The target is a YCII-related domain-containing protein from Helotiales, or possibly one domain of it: MAEQDASPLRKFESSKMQLEWIVLVEDFPGKELERLDVRHKHVEHVEPRLDPETGVYKMGGIFLHEAPKEGEAMKIRDVASVIKANSAEEALEEVKLDPYYTHGIWDPSTIKIFPFICAVRNPGGYHVRKP

The starting binder is a nanobody (VHH) of 121 residues: QVQLVESGGGSVQAGGSLRLSCAASGYTSSIFVMAWFRQAPGKGDERVAVIDTDSGSTNYADSVKGRFTISQDNAKNTVYLQMNSLKPEDTALYYCASVSVLGTSPVTPNWGQGTQVTVSS

Predicted complex (target, then binder):
């Protein structure tokens, strides 16, 4: 790989950037109704983790099988999140604490966790957190 | 860093039983999940059975519930799939997967090569 003075390659400096982890996980097949029963526990679990200063959840969302059409139900594929953690083990422990994990909704054989450095993060999301 | 080797496949008549084994080697202390998958001719992969190796919790595909049982040995380096009341539809390549967590590395599934199961009428 050729490199010049203006190279975009950057060393990791924990004083300037933070280590995060992208987490992907799927439900076990046929868990749609059970997921609805557990949803309130999941929301209660996640809410304190969204605090801008102390929360480890930096982004949360869903992957879809296809782009949704207006007024139609979304065809949900995966849950996706970005978690601040110092290691894969710490990120996994946050996943394991989630009621969807402890109640057998999430299939642990589908878990993928990738180290991530967020370069840009704009505010927003359809569940915007109140101050 | 984790290698998976399946064994116990073979041919059996419908109604019969087989027991598959998946032996893990390498840095096995990092494994937290083992699973069995199968791929039938002309079909995609199906998750058959999953075990959380820390808690022992299990889950099964609807197509095999009541007929197949996943279990693990005391050392948690080997998982088994006991397959009872086998049907021709169970004919597939069966392979195991593990998920490990270790330090700064990505967490992704690791796969064995598989063992063939053939169920004849």
């Amino acid at each position: 790989m050729a490199e010049q003075d203006a190279s975009p390659l950057r060393k990791f400096e924990s004083s300037k950037m933070q280590l995060e982890w992208i987490v992907l996980v799927e439900d076990f097949p046929g868990k749609e109704l059970e997921r609805l029963d557990v949803r309130h526990k999941h929301v209660e679990h996640v809410e304190p983790r969204l605090d801008p200063e102390t929360g480890v959840y930096k982004m949360g969302g869903i992957f879809l099988h296809e782009a949704p059409k207006e007024g139609e139900a979304m065809k949900i594929r995966d849950v996706a999140s970005v978690i601040k953690a110092n290691s894969a083990e710490e990120a996994l422990e946050e996943v394991k604490l989630d009621p969807y994990y402890t109640h057998g909704i999430w299939d642990p054989s589908t878990i993928k966790i990738f180290p991530f450095i967020c370069a840009v993060r704009n505010p927003g999301g359809y569940h915007v957190r109140k101050p | 860093q984790v290698q998976l080797v399946e064994s116990g496949g073979g041919s059996v008549q419908a109604g019969g039983s087989l027991r598959l084994s998946c032996a893990a080697s390498g840095y096995t202390s990092s494994i937290f999940v083992m699973a069995w998958f199968r791929q039938a001719p002309g079909k995609g992969d199906e998750r058959v059975a999953v075990i959380d190796t820390d808690s022992g919790s299990t889950n099964y595909a609807d197509s095999v519930k009541g007929r197949f049982t996943i279990s693990q040995d005391n050392a948690k380096n080997t998982v088994y799939l006991q397959m009872n009341s086998l049907k021709p539809e169970d004919t597939a390549l069966y392979y195991c997967a593990s998920v490990s967590v270790l330090g700064t590395s990505p967490v992704t599934p690791n796969w064995g090569q598989g063992t063939q199961v053939t169920v004849s009428s």

Residues are numbered sequentially along each chain, without an antibody numbering scheme. The site on the target combines strand residues, including Lys112 to Pro115, with helical pieces that carry Ala88, Glu89, Leu92, Lys96, Tyr101, Pro108 and Ser109, and a loop bearing Phe28. The binder's CDR3 runs from the target's Ser109 past Ala88 and along the strand. CDR1 faces the target's Leu92 and Pro108, while CDR2 reaches its Phe28, Lys96 and Tyr101. From the binder's framework, Arg47 forms salt bridges with the target's Glu26 and Asp107.

Every structure and outcome here is computed, so the verdicts reflect predicted interfaces and not measured affinities. Each mutation is made in the binder, and each mutant is compared with the parent, meaning the best design so far.

Asp54Gly/Pro106Leu changes CDR2 and CDR3 together, and the predicted effect is strongly negative. In the parent, the binder's Asp54 forms a salt bridge with the target's Lys96, and its Pro106 rests against the target's Phe114 and Pro115. Glycine removes the charge, while leucine replaces a compact, rigid ring with a longer, flexible branch. The mutant cannot be placed reliably on the target, so there are no new contacts to inspect, and this pair alone cannot show which mutation is responsible.

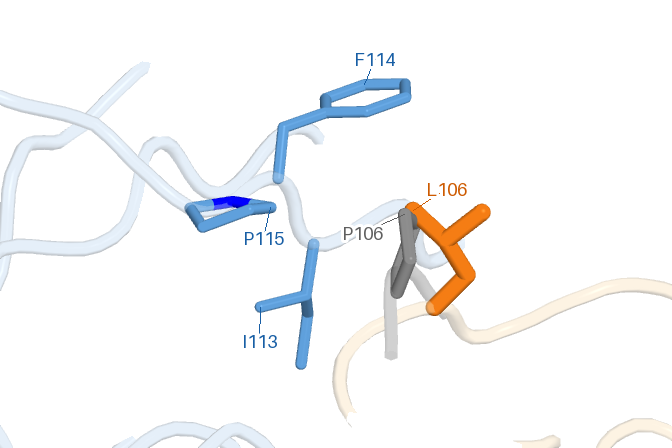
Pro106Leu is shown near the target's Ile113, Phe114 and Pro115, with the old side chain in gray, the new one in orange and target residues in blue. Each close-up shows one of several predicted models, with close polar atoms joined by dashes; the discussion ignores those that don't recur across predictions.

Pro109Asn, in CDR3, ranks about level with the parent. The proline lies against the target's Lys112, which the asparagine only grazes. The binder's Thr108 also loses its packing on the target's Phe114, and its Arg47 shifts its packing from the target's Thr110 to Asp107. This stretch of the interface can apparently loosen a little at no clear cost. The parent is kept.

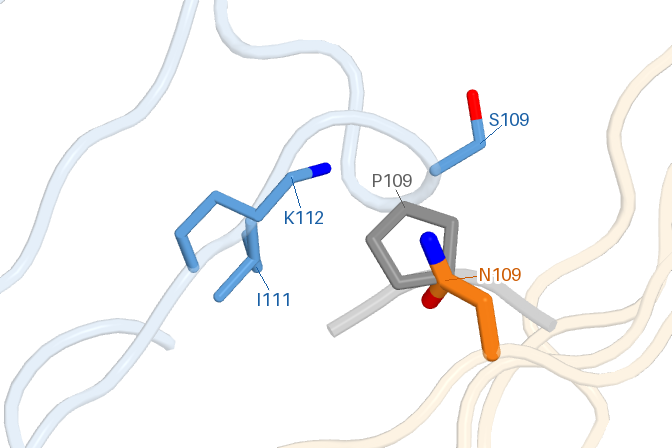
Pro109Asn is shown with the target's Ser109, Ile111 and Lys112.

With Val50Ile in CDR2, predicted affinity falls. Both side chains pack against the target's Phe28, Pro108 and Ser109, and the binder's Phe37 even gains contact with that serine. The contacts therefore do not explain the loss. One possibility is that valine already fills the space and the extra carbon crowds it. Valine stays.

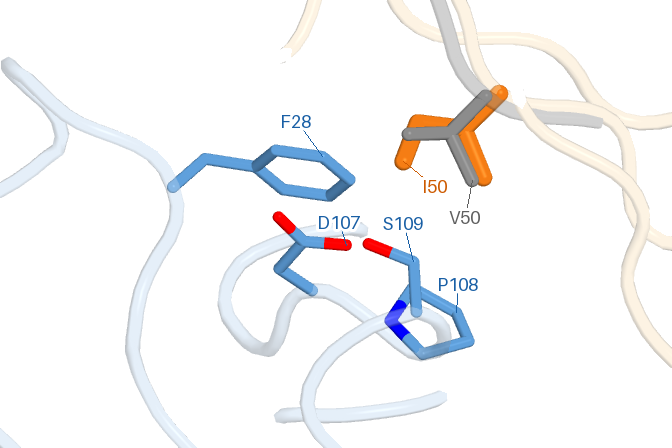
Val50Ile is shown with the target's Phe28, Asp107, Pro108 and Ser109.

The CDR1 mutation Ala35Thr leaves the prediction essentially unchanged. Alanine hardly reaches the target's Ser109, whereas the larger threonine packs against it. There seems to be room for a small branched residue, but an added contact need not bring a predicted gain, and the mutation is not adopted.

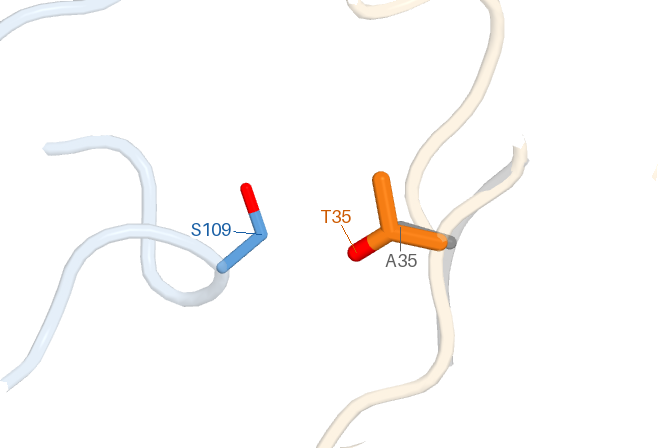
Ala35Thr is shown beside the target's Ser109.

For Gly103Lys, in CDR3, the predicted effect is neutral. The glycine uses its main chain to hydrogen-bond with the backbone of the target's Ala88 and with Glu89, and lysine keeps this arrangement. A positive charge near a glutamate might look attractive, but no salt bridge appears in the model. The parent keeps its glycine.

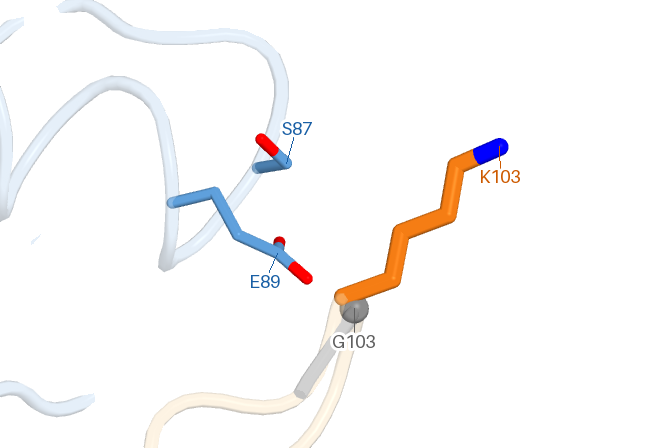
Gly103Lys is shown with the target's Ser87 and Glu89.

Val33Phe/Ser105Asp is heavily disfavored by the calculation. In the parent, Val33 of CDR1 sits against the target's Pro108 and Ser109, while Ser105 of CDR3 just brushes the target's Trp21 and Ala88. The mutant yields no trustworthy complex. An aromatic ring may be too large for the valine's space, or a carboxylate may be unwelcome beside those nonpolar residues, and the two possibilities cannot be separated here. Both mutations are dropped.

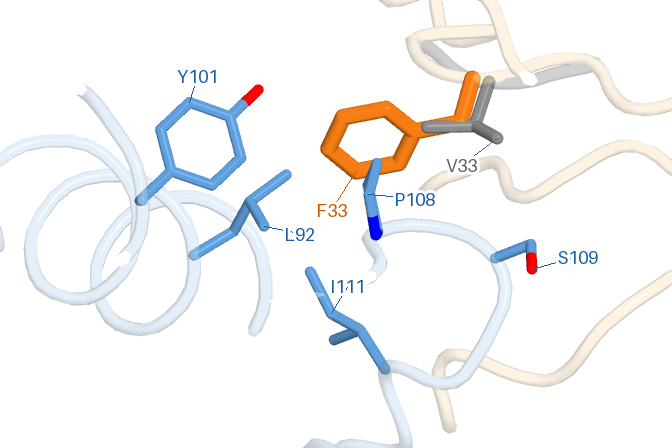
Val33Phe is shown with the target's Leu92, Tyr101, Pro108, Ser109 and Ile111.

Gly103Tyr gives neither a predicted gain nor a loss. The main-chain hydrogen bonds to the target's Ala88 and Glu89 survive again, and elsewhere the binder's Phe37 comes into contact with the target's Ser109. Glycine, lysine and tyrosine differ widely in size and chemistry, so their similar results suggest that this position contributes through its backbone. The parent is unchanged.

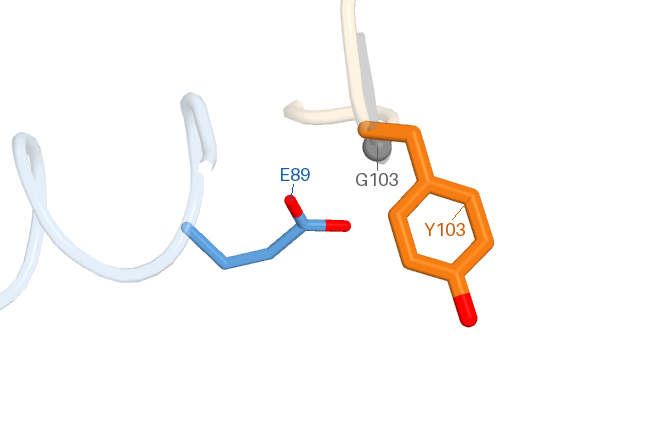
Gly103Tyr is shown next to the target's Glu89.

Val107Leu, in CDR3, ranks worse than the parent. The valine packs on the target's Ile113 and pairs with it backbone to backbone, as neighboring strands do. Leucine preserves this and also reaches the target's Leu92 and Ile111, so the contacts alone would suggest an improvement. Valine branches at its beta carbon and suits an extended backbone, and its compact shape may simply fit better here. It is retained.

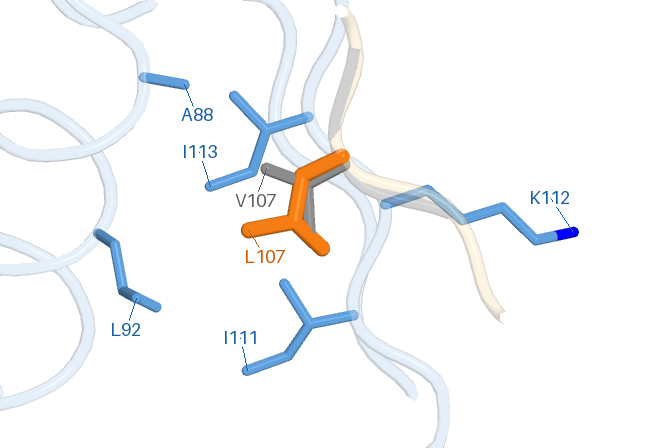
Val107Leu is shown with the target's Ala88, Leu92, Ile111, Lys112 and Ile113.

The calculation is indifferent to Asp54Ile. The salt bridge to the target's Lys96 disappears, leaving only a glancing contact, while the binder's Arg47 picks up packing on the target's Asp107. Salt bridges often contribute little when water can solvate both charges, and this one appears dispensable. That casts suspicion on Pro106Leu in the earlier double mutant, although glycine at 54 is untested alone. Asp54 remains in the parent.

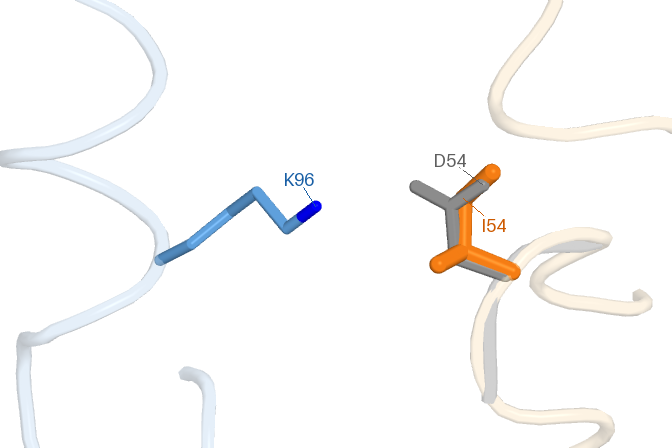
Asp54Ile is shown beside the target's Lys96.

Pro109Glu brings a predicted loss. The glutamate trades proline's packing on the target's Lys112 for a salt bridge with it. As with asparagine at this position, the binder's Thr108 loses the target's Phe114 and its Arg47 loses packing on the target's Thr110. Since asparagine is tolerated, neither those losses nor the removal of proline explains the difference. The length of glutamate, or the cost of desolvating its charge, may outweigh the new ion pair. Proline is kept.

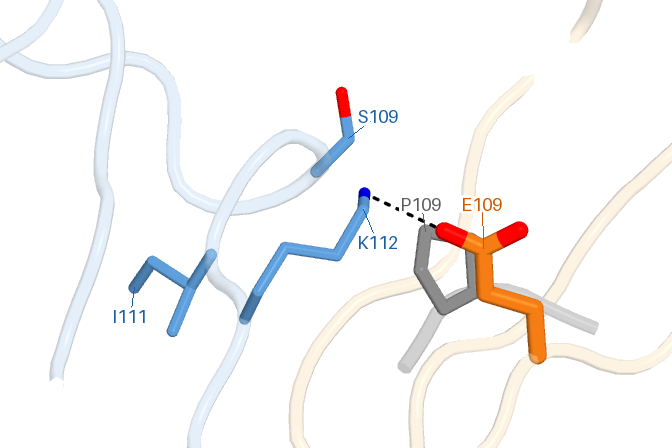
Pro109Glu is shown with the target's Ser109, Ile111 and Lys112.

Predicted affinity falls steeply for Phe32Ala/Asp54Arg. In the parent, Phe32 of CDR1 covers the target's hydrophobic Leu92 and Ile111, and alanine is probably too short to do so. Arginine, meanwhile, puts a positive charge where the aspartate paired with the target's Lys96. No dependable binding geometry emerges, and lost packing, charge repulsion or both could be the cause. Neither mutation is carried forward.

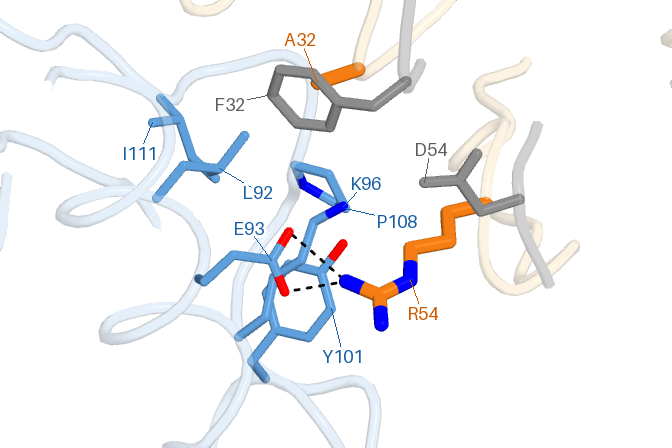
Phe32Ala/Asp54Arg is shown with the target's Leu92, Glu93, Lys96, Tyr101, Pro108 and Ile111.

Pro106Phe ranks far below the parent. The proline's contacts with the target's Phe114 and Pro115 give way to a model in which the binder has no settled position. Here a single mutation is enough, and the result agrees with that of the double mutant containing Pro106Leu. Hydrophobicity alone is evidently insufficient. Proline probably offers a close fit while shaping the backbone just before Val107 pairs with the target's strand, and it stays.

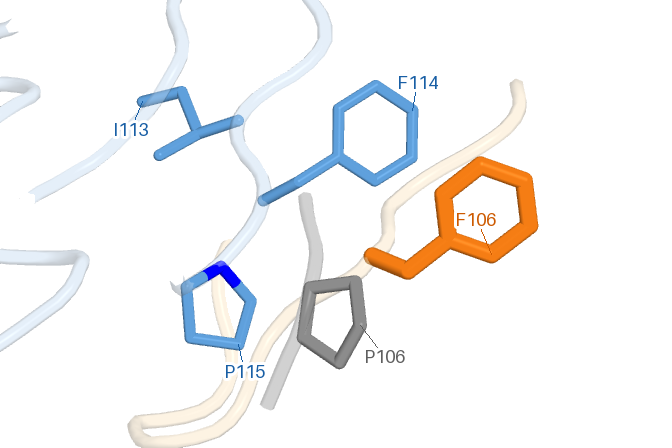
Pro106Phe is shown with the target's Ile113, Phe114 and Pro115.

Leu102Gln, in CDR3, is favored by the calculation. Leucine and glutamine both make only marginal contact with the target's Glu89. The binder's Arg47 gains packing on the target's Asp107, but that also happens in neutral mutants, so the contacts offer no clear explanation. A polar amide may be more comfortable than leucine at the rim of the interface, near a charged residue. This mutant becomes the parent.

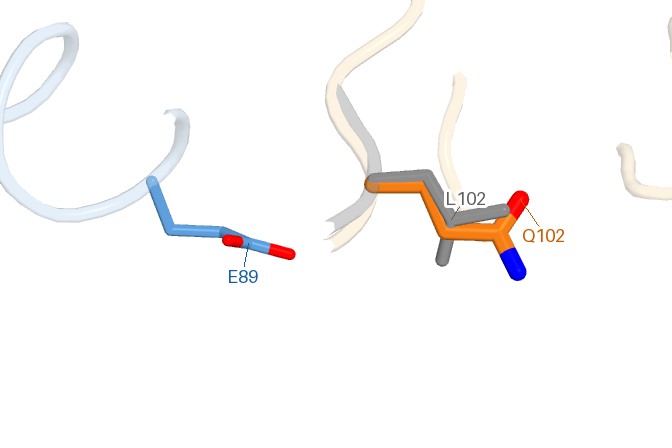
Leu102Gln is shown next to the target's Glu89.

For Val99Asn, also in CDR3, the predicted effect is positive. Valine simply packs against the target's Ser109, whereas asparagine hydrogen-bonds to the backbone of the target's Pro108 and Ile111. A short amide can satisfy main-chain polar groups that a hydrocarbon cannot, and this probably outweighs the contact that the binder's Phe32 loses with the target's Ile111. Asn99 joins Gln102 in the parent.

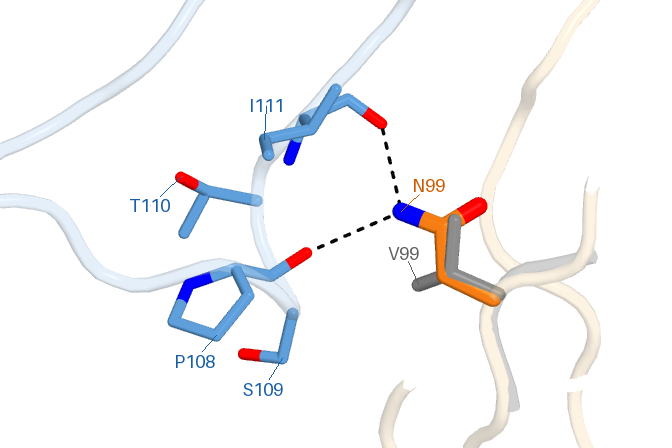
Val99Asn is shown with the target's Pro108, Ser109, Thr110 and Ile111.

Val33Ala/Thr104Asn produces a predicted gain. In CDR1, alanine keeps the valine's contact with the target's Pro108 but gives up Ser109. In CDR3, the threonine skims the target's Trp21 and Pro115, and asparagine extends this light contact to Asn86 and Ser87. The binder's Phe32 also regains its packing on the target's Ile111. A smaller neighbor may let that ring settle, or the amide may suit the polar loop, but neither mutation is tested alone and the credit belongs to the pair. Both enter the parent.

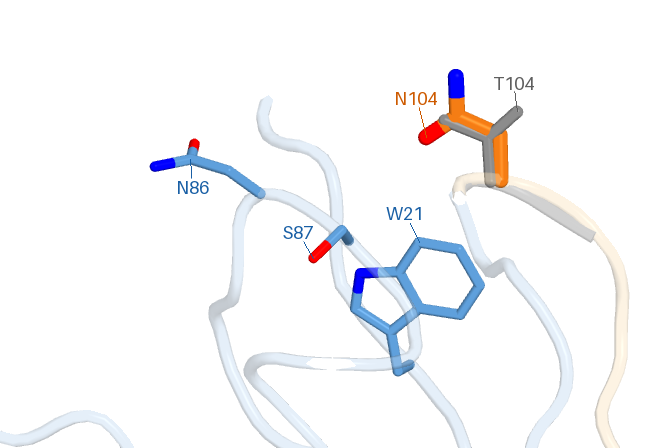
Thr104Asn is shown with the target's Trp21, Asn86 and Ser87.

Asn59Asp/Val107Thr results in a large predicted loss. In CDR2, aspartate keeps the asparagine's packing on the target's Phe28 and adds a salt bridge to Lys31, while the binder's Asp52 gains one with the target's Lys96. In CDR3, threonine retains the backbone pairing with the target's Ile113 and adds a side-chain hydrogen bond to that backbone, but its packing moves from the target's Ile111 to Lys112. The binder's Val50, Thr108 and Pro109 lose contact with the target's Ser109, Phe114 and Lys112, respectively. The new polar interactions seem to be poor compensation for the disturbed packing, though neither mutation can be singled out. The parent stands.

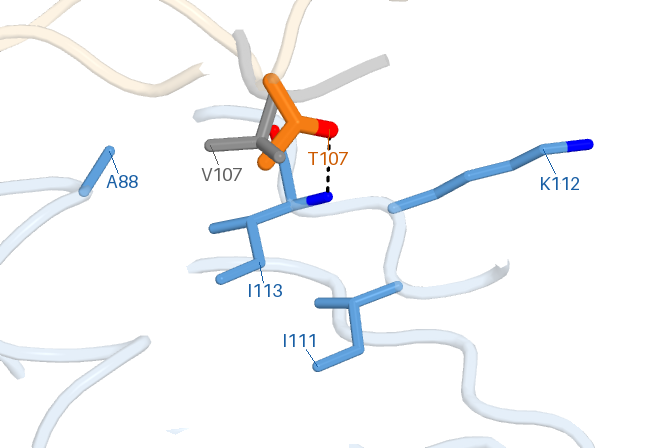
Val107Thr is shown with the target's Ala88, Ile111, Lys112 and Ile113.

Phe32Tyr lowers the predicted affinity. In the current parent, phenylalanine packs against the target's Leu92, Pro108 and Ile111. Tyrosine keeps the first two but loses Ile111, and its hydroxyl gains no hydrogen bond to the target. That polar group probably sits poorly in this hydrophobic patch and displaces the ring. Phenylalanine is retained.

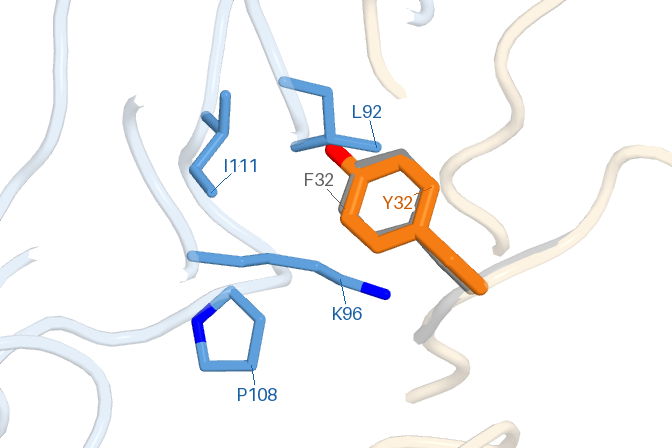
Phe32Tyr is shown with the target's Leu92, Lys96, Pro108 and Ile111.

The best design overall carries Val33Ala/Val99Asn/Leu102Gln/Thr104Asn. It ranks far better than the starting nanobody, and its interface is predicted with confidence.

Its sequence is: QVQLVESGGGSVQAGGSLRLSCAASGYTSSIFAMAWFRQAPGKGDERVAVIDTDSGSTNYADSVKGRFTISQDNAKNTVYLQMNSLKPEDTALYYCASNSVQGNSPVTPNWGQGTQVTVSS

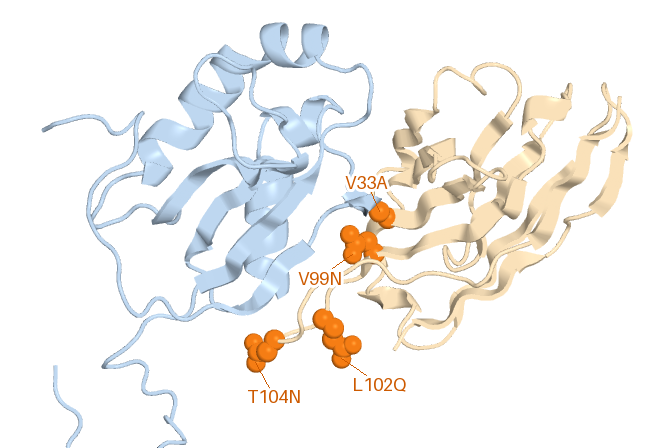
The whole final complex is shown with the target in pale blue, the binder in pale orange and the side chains that differ from the start as orange spheres.

Against this target, the predictions favor closely fitted nonpolar side chains combined with hydrogen bonds to the target's backbone. The binder does best with phenylalanine at 32 over the target's Leu92, Pro108 and Ile111, valine at 50 against Phe28, Pro108 and Ser109, proline at 106 against Phe114 and Pro115, and valine at 107 along Ile113. Asparagine at binder position 99 is favored, probably because it engages the target's main chain. So are glutamine at 102 and, as a pair, alanine at 33 with asparagine at 104. The binder's Arg47, Asp52 and Val101 also contact the target in the best design, but they are never mutated and their importance is untested.

The calculation is more permissive at binder position 103, which seems to work through its backbone, and it accepts threonine at 35, isoleucine at 54 and asparagine at 109. It disfavors enlarging the fitted residues at 50, 106 and 107, adding a hydroxyl to the ring at 32, and placing glutamate at 109. Extra contacts and new salt bridges do not by themselves raise predicted affinity, and the predictions favor preserving the existing fit.